# Minibinder variants against a DUF4367 domain-containing protein

The target is a DUF4367 domain-containing protein from Bacillaceae.

Target sequence: MKKLPSILLLTLSMAACTNQTNYELPIDEYPQAFFDQVNELPEEIQEKMIVPTEFPFKVEKPSYHKDETSDGKVILTALDYVSVAEEKTDKIVVHFTTSYLEGLDNFDKNGAETIKLDSGIEAKIRKDNEDNKTIIWTKDNQAFHTLSILSRGEEITLVQLETIANSMTPISSSSN

Starting binder: DDDDDDDDDDDDDRRRRLRRLLIKLTDFVNDAYLEALDKADDDDDGRERFREKMREPIRAIFDMFREAYERA

In silico complex, binder last:
């Protein structure tokens, strides 16, 4: 009775191909206006800055914001992406923030669930509900990152968060 | 008393407060985005109005974090 291996293989292949194509946004496709603003940042901030380069859905080009102290110390950058969902579906927002304050350690780990990024870093799950998936992580207490996917109608998953988080690429790697 | 001798504890308390503030401010921004998504249109003008609506709340939250950082 086990005579359907080729049909199973075909269906698995089709499902894998059709449901897992990600949208790539390589660093060199980020808008020139973004690079103009990033180039104004202190070199030490540029060396710590990371950006996502892969999304589980097509996104518009990002909005970029920064915040500084009155004497020019950069303490926060933020990137916001909105999905291209023109005709049939609700929009999805991706909100990514980095704080450059040193010594912002990982959270209290009591009761916290984590996901392990490809880098080996354990990201703390801050929100996991129908319309908000948010993770938080740090590397070596040098920068504190938050990443959120937000939706009111579209299904969102932690796997989508992982895809975006695992695509984080240092902005300065292209300058070498 | 005990509370005036702990400079290292004060720095740890400051960092913990700033970390918790960042998390709360992230929650506030995300809630503002979700409210804006409830009201967004599906066309390009709706997306532009959406981003414009978020400019002031985001700036206010950044200002709150900056002020807390400088005061601490």
């Amino acid at each position: 009775m086990k005579k359907l291996p080729s049909i199973l293989l075909l269906t698995l292949s089709m499902a894998a191909c059709t449901n897992q194509t990600n949208y790539e946004l390589p660093i060199d496709e980020y808008p020139q206006a973004f690079f103009d603003q990033v180039n104004e940042l202190p070199e030490e901030i540029q060396e710590k800055m990371i950006v996502p380069t892969e999304f589980p859905f097509k996104v518009e080009k990002p909005s970029y914001h920064k915040d500084e102290t009155s004497d020019g110390k950069v303490i926060l950058t933020a990137l916001d992406y909105v999905s291209v969902a023109e005709e049939k579906t609700d929009k999805i927002v991706v909100h990514f923030t980095t704080s450059y304050l040193e010594g912002l350690d990982n959270f209290d780990k009591n009761g916290a669930e984590t996901i392990k990024l490809d880098s080996g870093i354990e990201a703390k799950i801050r929100k996991d509900n129908e319309d908000n998936k948010t993770i938080i992580w740090t590397k070596d207490n040098q920068a504190f990152h938050t990443l959120s996917i937000l939706s009111r109608g579209e299904e969102i998953t932690l796997v989508q968060l992982e895809t975006i988080a695992n695509s984080m690429t240092p902005i300065s790697s292209s300058s070498n | 008393d005990d509370d005036d001798d702990d400079d290292d504890d004060d720095d740890d308390d400051r960092r913990r407060r700033l970390r918790r503030l960042l998390i709360k401010l992230t929650d506030f921004v995300n809630d503002a985005y979700l409210e804006a998504l409830d009201k967004a249109d599906d066309d390009d003008d709706g997306r532009e109005r959406f981003r414009e609506k978020m400019r002031e709340p985001i700036r206010a939250i950044f200002d709150m974090f900056r002020e807390a950082y400088e005061r601490a």

All structures and binding outcomes here are computational predictions, and none has been measured.

## The two binder helices

The first variant changes the binder's Arg20 to His, Asn30 to Thr and Phe65 to Ile. Arg20 grazes target Asp108, Asn30 hydrogen-bonds to target His95 and Ser148, and Phe65 rests against target Ile75 and Leu101. The modelled interface deteriorates sharply. His20 has no stable partner, Thr30 touches only target Leu150, and Ile65 keeps only target Leu101. Both shorter, branched side chains may lack the necessary reach.

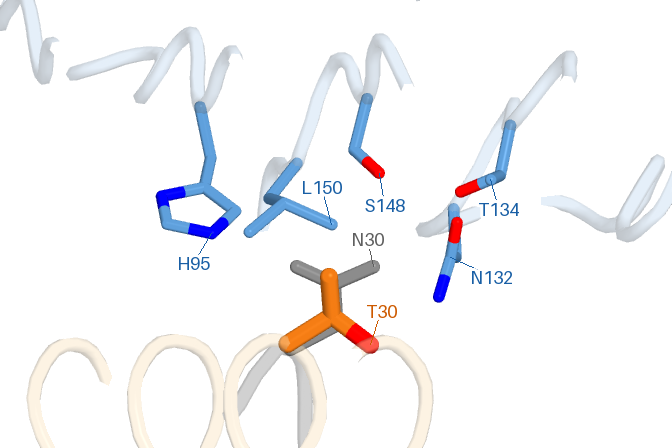
Asn30 to Thr near target His95, Ser148 and Leu150, with the old side chain gray, the new one orange and target residues blue. In every panel, a dashed line is a polar contact in that particular model; the text goes by what most predictions agree on, which may be fewer bonds.

Again from the starting design, Asn30 to His is combined with Asp41 to Leu and Phe62 to Met. Besides the hydrogen-bonding Asn30, this replaces a loop residue with no lasting contact and a ring lying against target His65, Asp67, Leu76 and Ala78. Computed binding goes down steeply. The variant cannot be placed reliably on the target, so contacts offer no explanation.

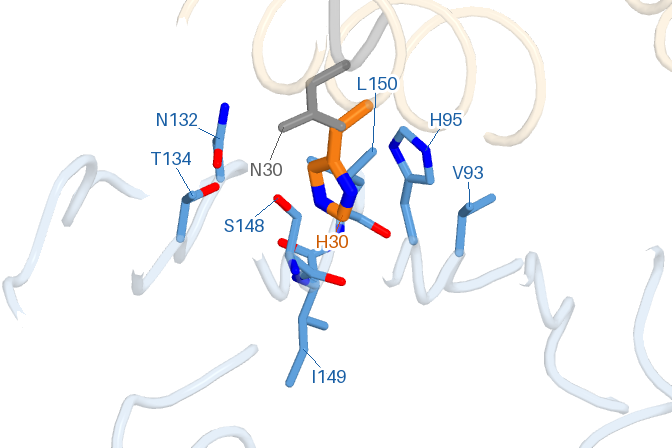
Asn30 to His, overlaid on the parent's pose, near target His95, Thr134 and Ser148.

Next come Leu37 to Phe, Phe65 to Leu and Glu70 to Leu. Leu37 sits among target Lys91, Val93, Ser151 and Arg152, Phe65 meets target Ile75 and Leu101, and Glu70 hydrogen-bonds to the backbone of target Ser70. This is a much poorer predicted binder. Phe37 retains only target Lys91 and Val93, and neither new leucine holds a contact. The end of helix 2 seems to lose its grip, and the starting design remains the parent.

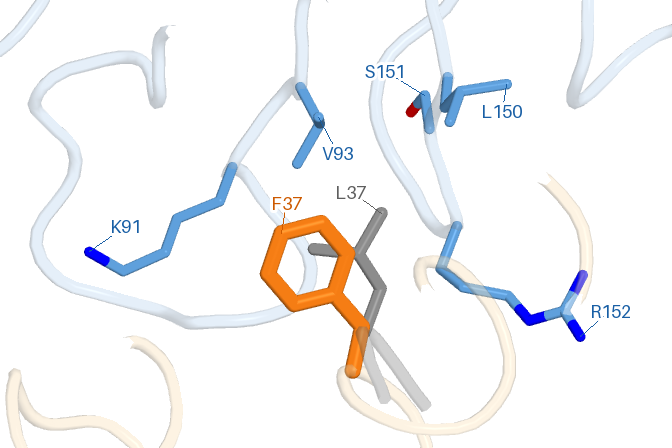
Leu37 to Phe among target Lys91, Val93, Leu150, Ser151 and Arg152.

## The connecting loop and its surroundings

Leu18 to Ile is paired with Asp41 to Asn. Leu18 only brushes target Leu101 and Leu104, while Asp41 has no regular partner. The modelled interface improves, and this variant becomes the parent. Ile18 settles against target Leu104, and Asn41 meets target Asp90 and hydrogen-bonds to the backbone of target Lys91 and Arg152. A neutral amide may approach Asp90 more easily than an acid, although either mutation could account for the gain.

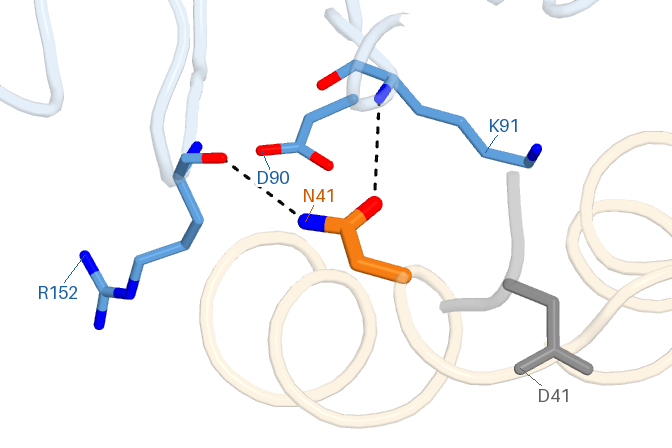
Asp41 to Asn near target Asp90, Lys91 and Arg152, with the earlier binder overlaid on the variant's pose.

The following variant carries Ala40 to Tyr, Arg47 to Asn and Ile58 to Leu. Ala40 makes no sustained contact, Arg47 forms a salt bridge with target Glu60 beside target Lys91, and Ile58 touches target His65. It is predicted to bind more tightly, and all three mutations enter the parent. Asn47 hydrogen-bonds to target Glu60 and the backbone of target Ser83, and lies against target Val82. Tyr40 and Leu58 merely skim target Lys91 and Asp80, respectively. Asn47 may help by keeping a polar link without putting positive charge near Lys91.

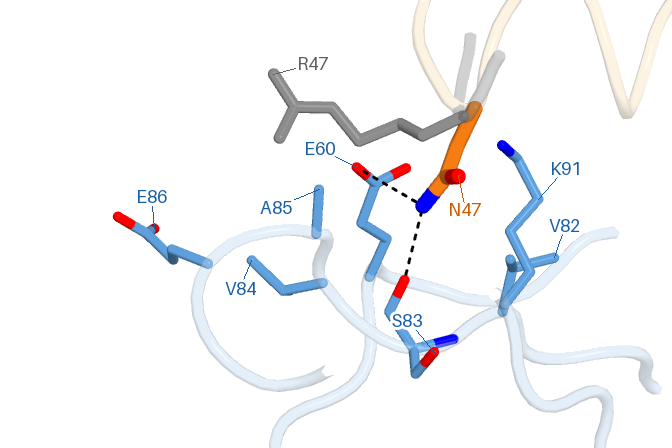
Arg47 to Asn near target Glu60, Val82, Ser83 and Lys91.

## The outer ends of the helices

Arg19 to Ile and Glu70 to Tyr alter both helices. Arg19 hydrogen-bonds to the backbone of target Asp105 and touches target Asn106 and Phe144, while Glu70 bonds to target Ser70. Computed binding is essentially unchanged, and the parent stays. Ile19 lies against target Leu104, Phe107 and Phe144, and Tyr70 preserves the backbone bond to Ser70. Nonpolar contact may offset the lost polar bonds.

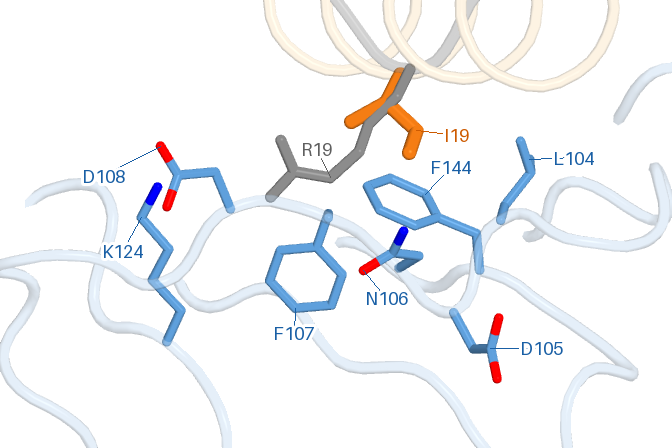
Arg19 to Ile near target Leu104, Asp105, Phe107 and Phe144.

Arg15 to Leu and Val29 to Met both fall in helix 1, where Arg15 touches target Gly103 and Leu104 and Val29 touches target His95. The pair is predicted to be tolerated but is not adopted. Leu15 adds target Leu101, and Met29 stays against His95. Position 15 apparently needs no charge to cover this loop.

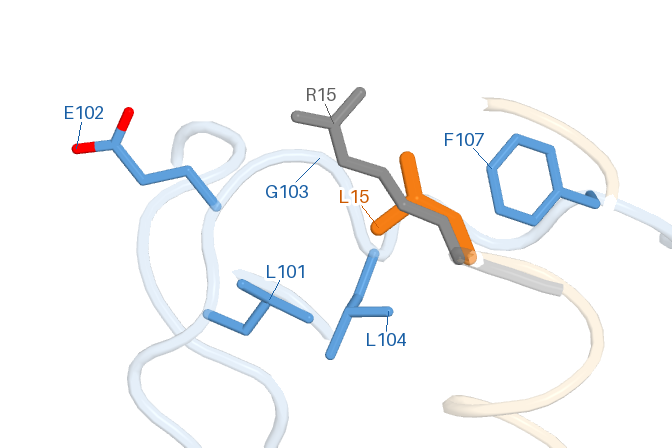
Arg15 to Leu beside target Leu101, Gly103 and Leu104.

Another variant joins Arg15 to Lys, at the same target loop, with Phe62 to Met, whose ring now contacts target His65 and Leu76. The modelled interface holds level, leaving the parent in place. Lys15 keeps arginine's partners, and Met62 retains target Leu76 while trading His65 for Asp67. A flexible nonpolar chain seems an adequate substitute for this ring.

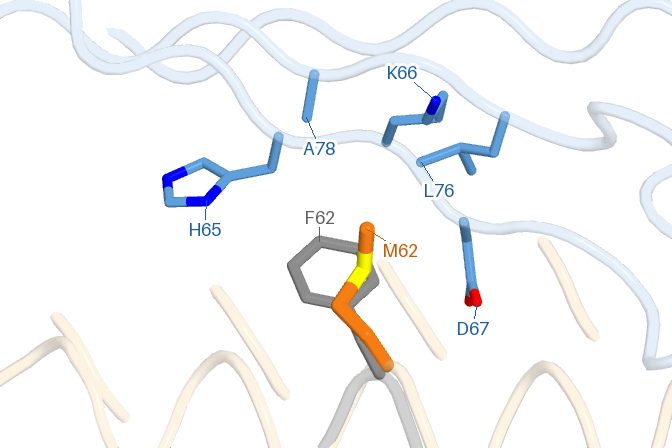
Phe62 to Met near target His65, Asp67 and Leu76.

Arg15 to Lys then appears with Leu22 to Thr, which replaces a side chain resting against target Ser99 and Phe144. Predicted binding matches that of the parent, which is retained. Lys15 here hydrogen-bonds to the backbone of target Glu102, and Thr22 keeps both of leucine's partners, suggesting that a smaller residue suffices.

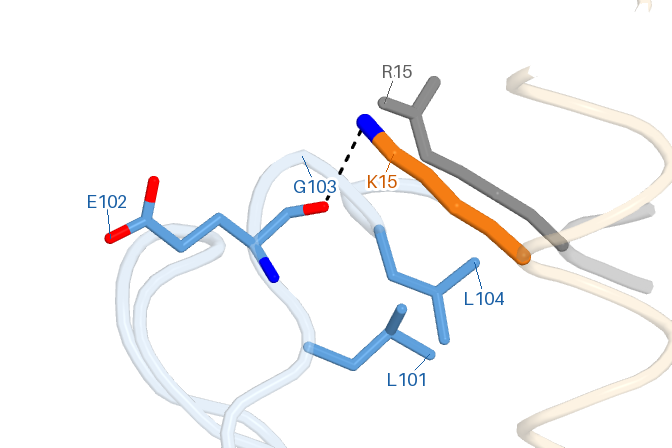
Arg15 to Lys beside target Leu101, Glu102, Gly103 and Leu104.

## Across the target's sheet and its edges

Leu34 to Met, Asn47 to Glu and Tyr69 to Lys span the interface. Leu34 meets target Asp131, Leu150 and Arg152, Asn47 bonds to target Glu60 and Ser83, and Tyr69 covers target Thr69, Ile75 and Leu101. The combination is predicted to be severely damaging and is dropped. Met34 keeps leucine's partners, but Glu47 and Lys69 make only glancing contact. Repulsion from Glu60 and loss of the aromatic cover are both plausible causes.

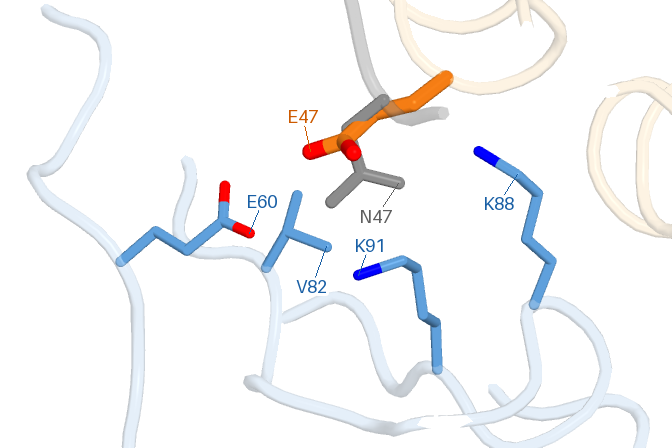
Asn47 to Glu near target Glu60, Val82 and Lys91, with the parent overlaid on the variant's pose.

Phe62 to Met is now coupled with Glu70 to Leu, replacing the ring at target His65 and Leu76 and the acid bonded to target Ser70. Computed binding stays about the same, as does the choice of parent. Met62 again meets target Asp67 and Leu76, while Leu70 just grazes target Thr69. The Ser70 bonds look dispensable, which casts suspicion on the other mutations in the earlier variants containing Met62 or Leu70.

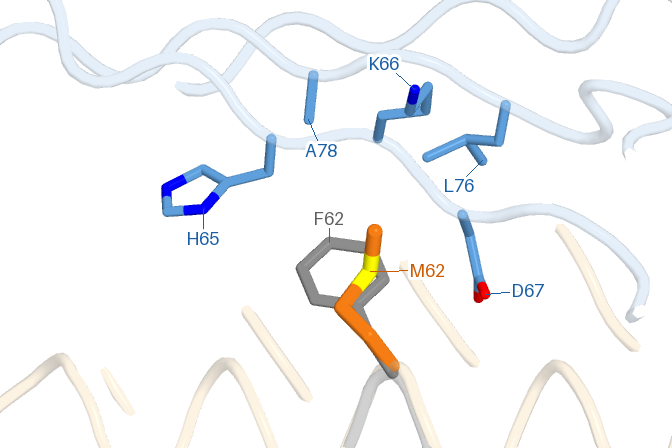
Phe62 to Met beside target His65, Asp67, Leu76 and Ala78.

Arg66 to Glu accompanies Glu70 to Leu in a variant that replaces the residues contacting target Glu68, Thr69 and Ser70. It is a comparable predicted binder and is not carried forward. Glu66 sits near the like-charged target Asp67, and Leu70 has no stable partner. Solvent at this edge may soften the repulsion.

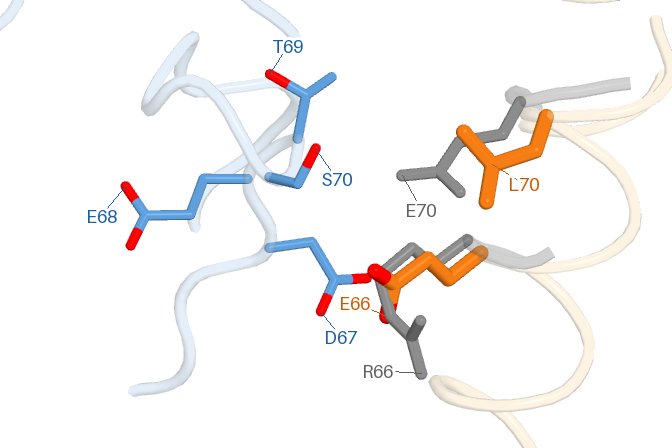
Arg66 to Glu and Glu70 to Leu along target Asp67, Glu68, Thr69 and Ser70.

Arg19 to Ile returns alongside Thr26 to Glu. The old residues hydrogen-bond to the backbone of target Asp105 and to target Thr146, respectively. The modelled interface neither improves nor deteriorates appreciably, so the parent stands. Ile19 meets target Leu104 and Phe107, and Glu26 forms a salt bridge with target Arg126. The new interactions perhaps only repay those lost.

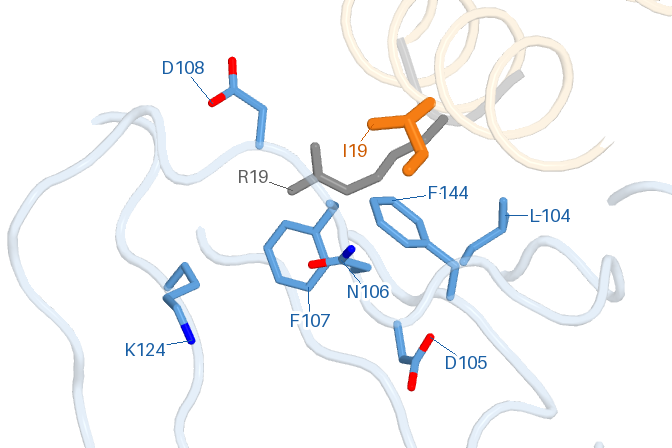
Arg19 to Ile among target Leu104, Asp105, Asn106 and Phe107.

Asp2 to Tyr is tested with Phe50 to Glu. Asp2 has no consistent contact, whereas Phe50 lies against target Val82, Lys91 and Val93. The variant is predicted to bind far more weakly and is discarded. Neither new residue engages the target, and binder Asn41 loses its hold on target Asp90 and Lys91. The likelier cause is Glu50, a charge poorly suited to a patch formed by valines.

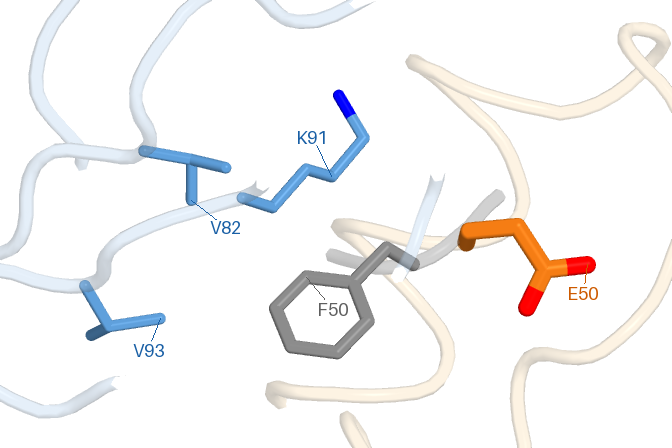
Phe50 to Glu near target Val82, Lys91 and Val93.

Asp3 to Tyr, Leu37 to Phe and Phe65 to Tyr are introduced together. Asp3 has no fixed partner, Leu37 sits among target Lys91, Val93, Leu150, Ser151 and Arg152, and Phe65 touches target Ile75 and Leu76. The set is predicted to be tolerated, without displacing the parent. Tyr3 stays free, and Phe37 and Tyr65 keep their predecessors' partners. Phe37 can thus fit in this parent, hinting that its earlier variant suffered from losing the ring at position 65.

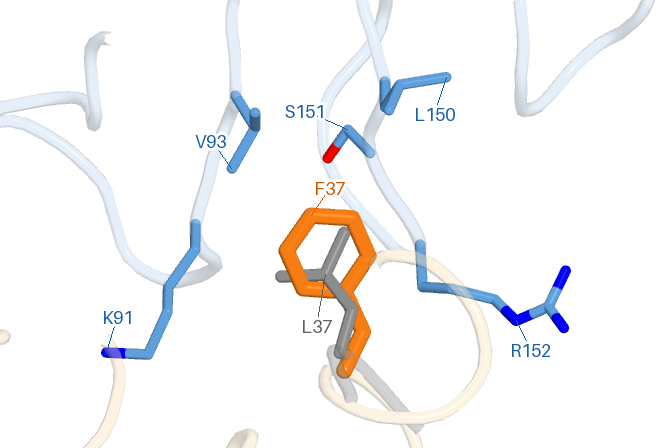
Leu37 to Phe beside target Lys91, Val93, Leu150 and Arg152.

## The whole interface

The best design carries Leu18 to Ile, Ala40 to Tyr, Asp41 to Asn, Arg47 to Asn and Ile58 to Leu. It is a far better predicted binder than the starting design, with a confidently modelled interface.

Final binder: DDDDDDDDDDDDDRRRRIRRLLIKLTDFVNDAYLEALDKYNDDDDGNERFREKMREPLRAIFDMFREAYERA

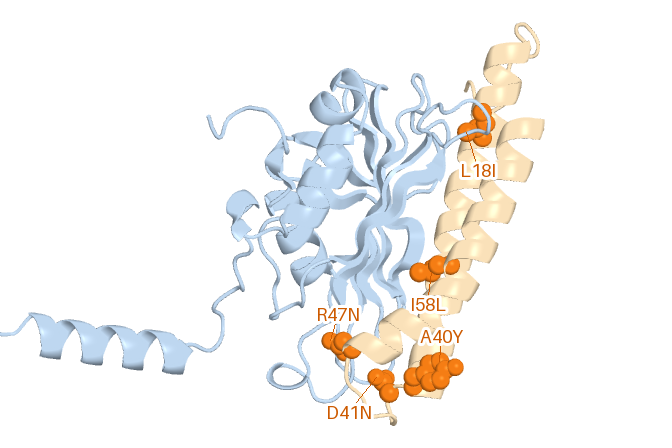
The final complex, with the target pale blue, the binder pale orange and side chains that differ from the start as orange spheres.

The predictions favor aromatic binder residues at position 50, over target Val82 and Val93, and at 65 and 69, around target Ile75. They also favor neutral amides: Asn30 near target Ser148, Asn41 beside target Asp90 and Asn47 at target Glu60. Position 37 accepts Leu or Phe, while 15, 19, 62, 66 and 70 are permissive. Binder Tyr33 against target Asp80, and the salt bridges from binder Asp27 and Asp38 to target Arg126 and Arg152, persist but are untested.

Because mutations always come in groups, individual preferences remain inferences. The predictions argue against acids at 47 and 50, Lys at 69, Ile or Leu at 65, and Thr or His at 30.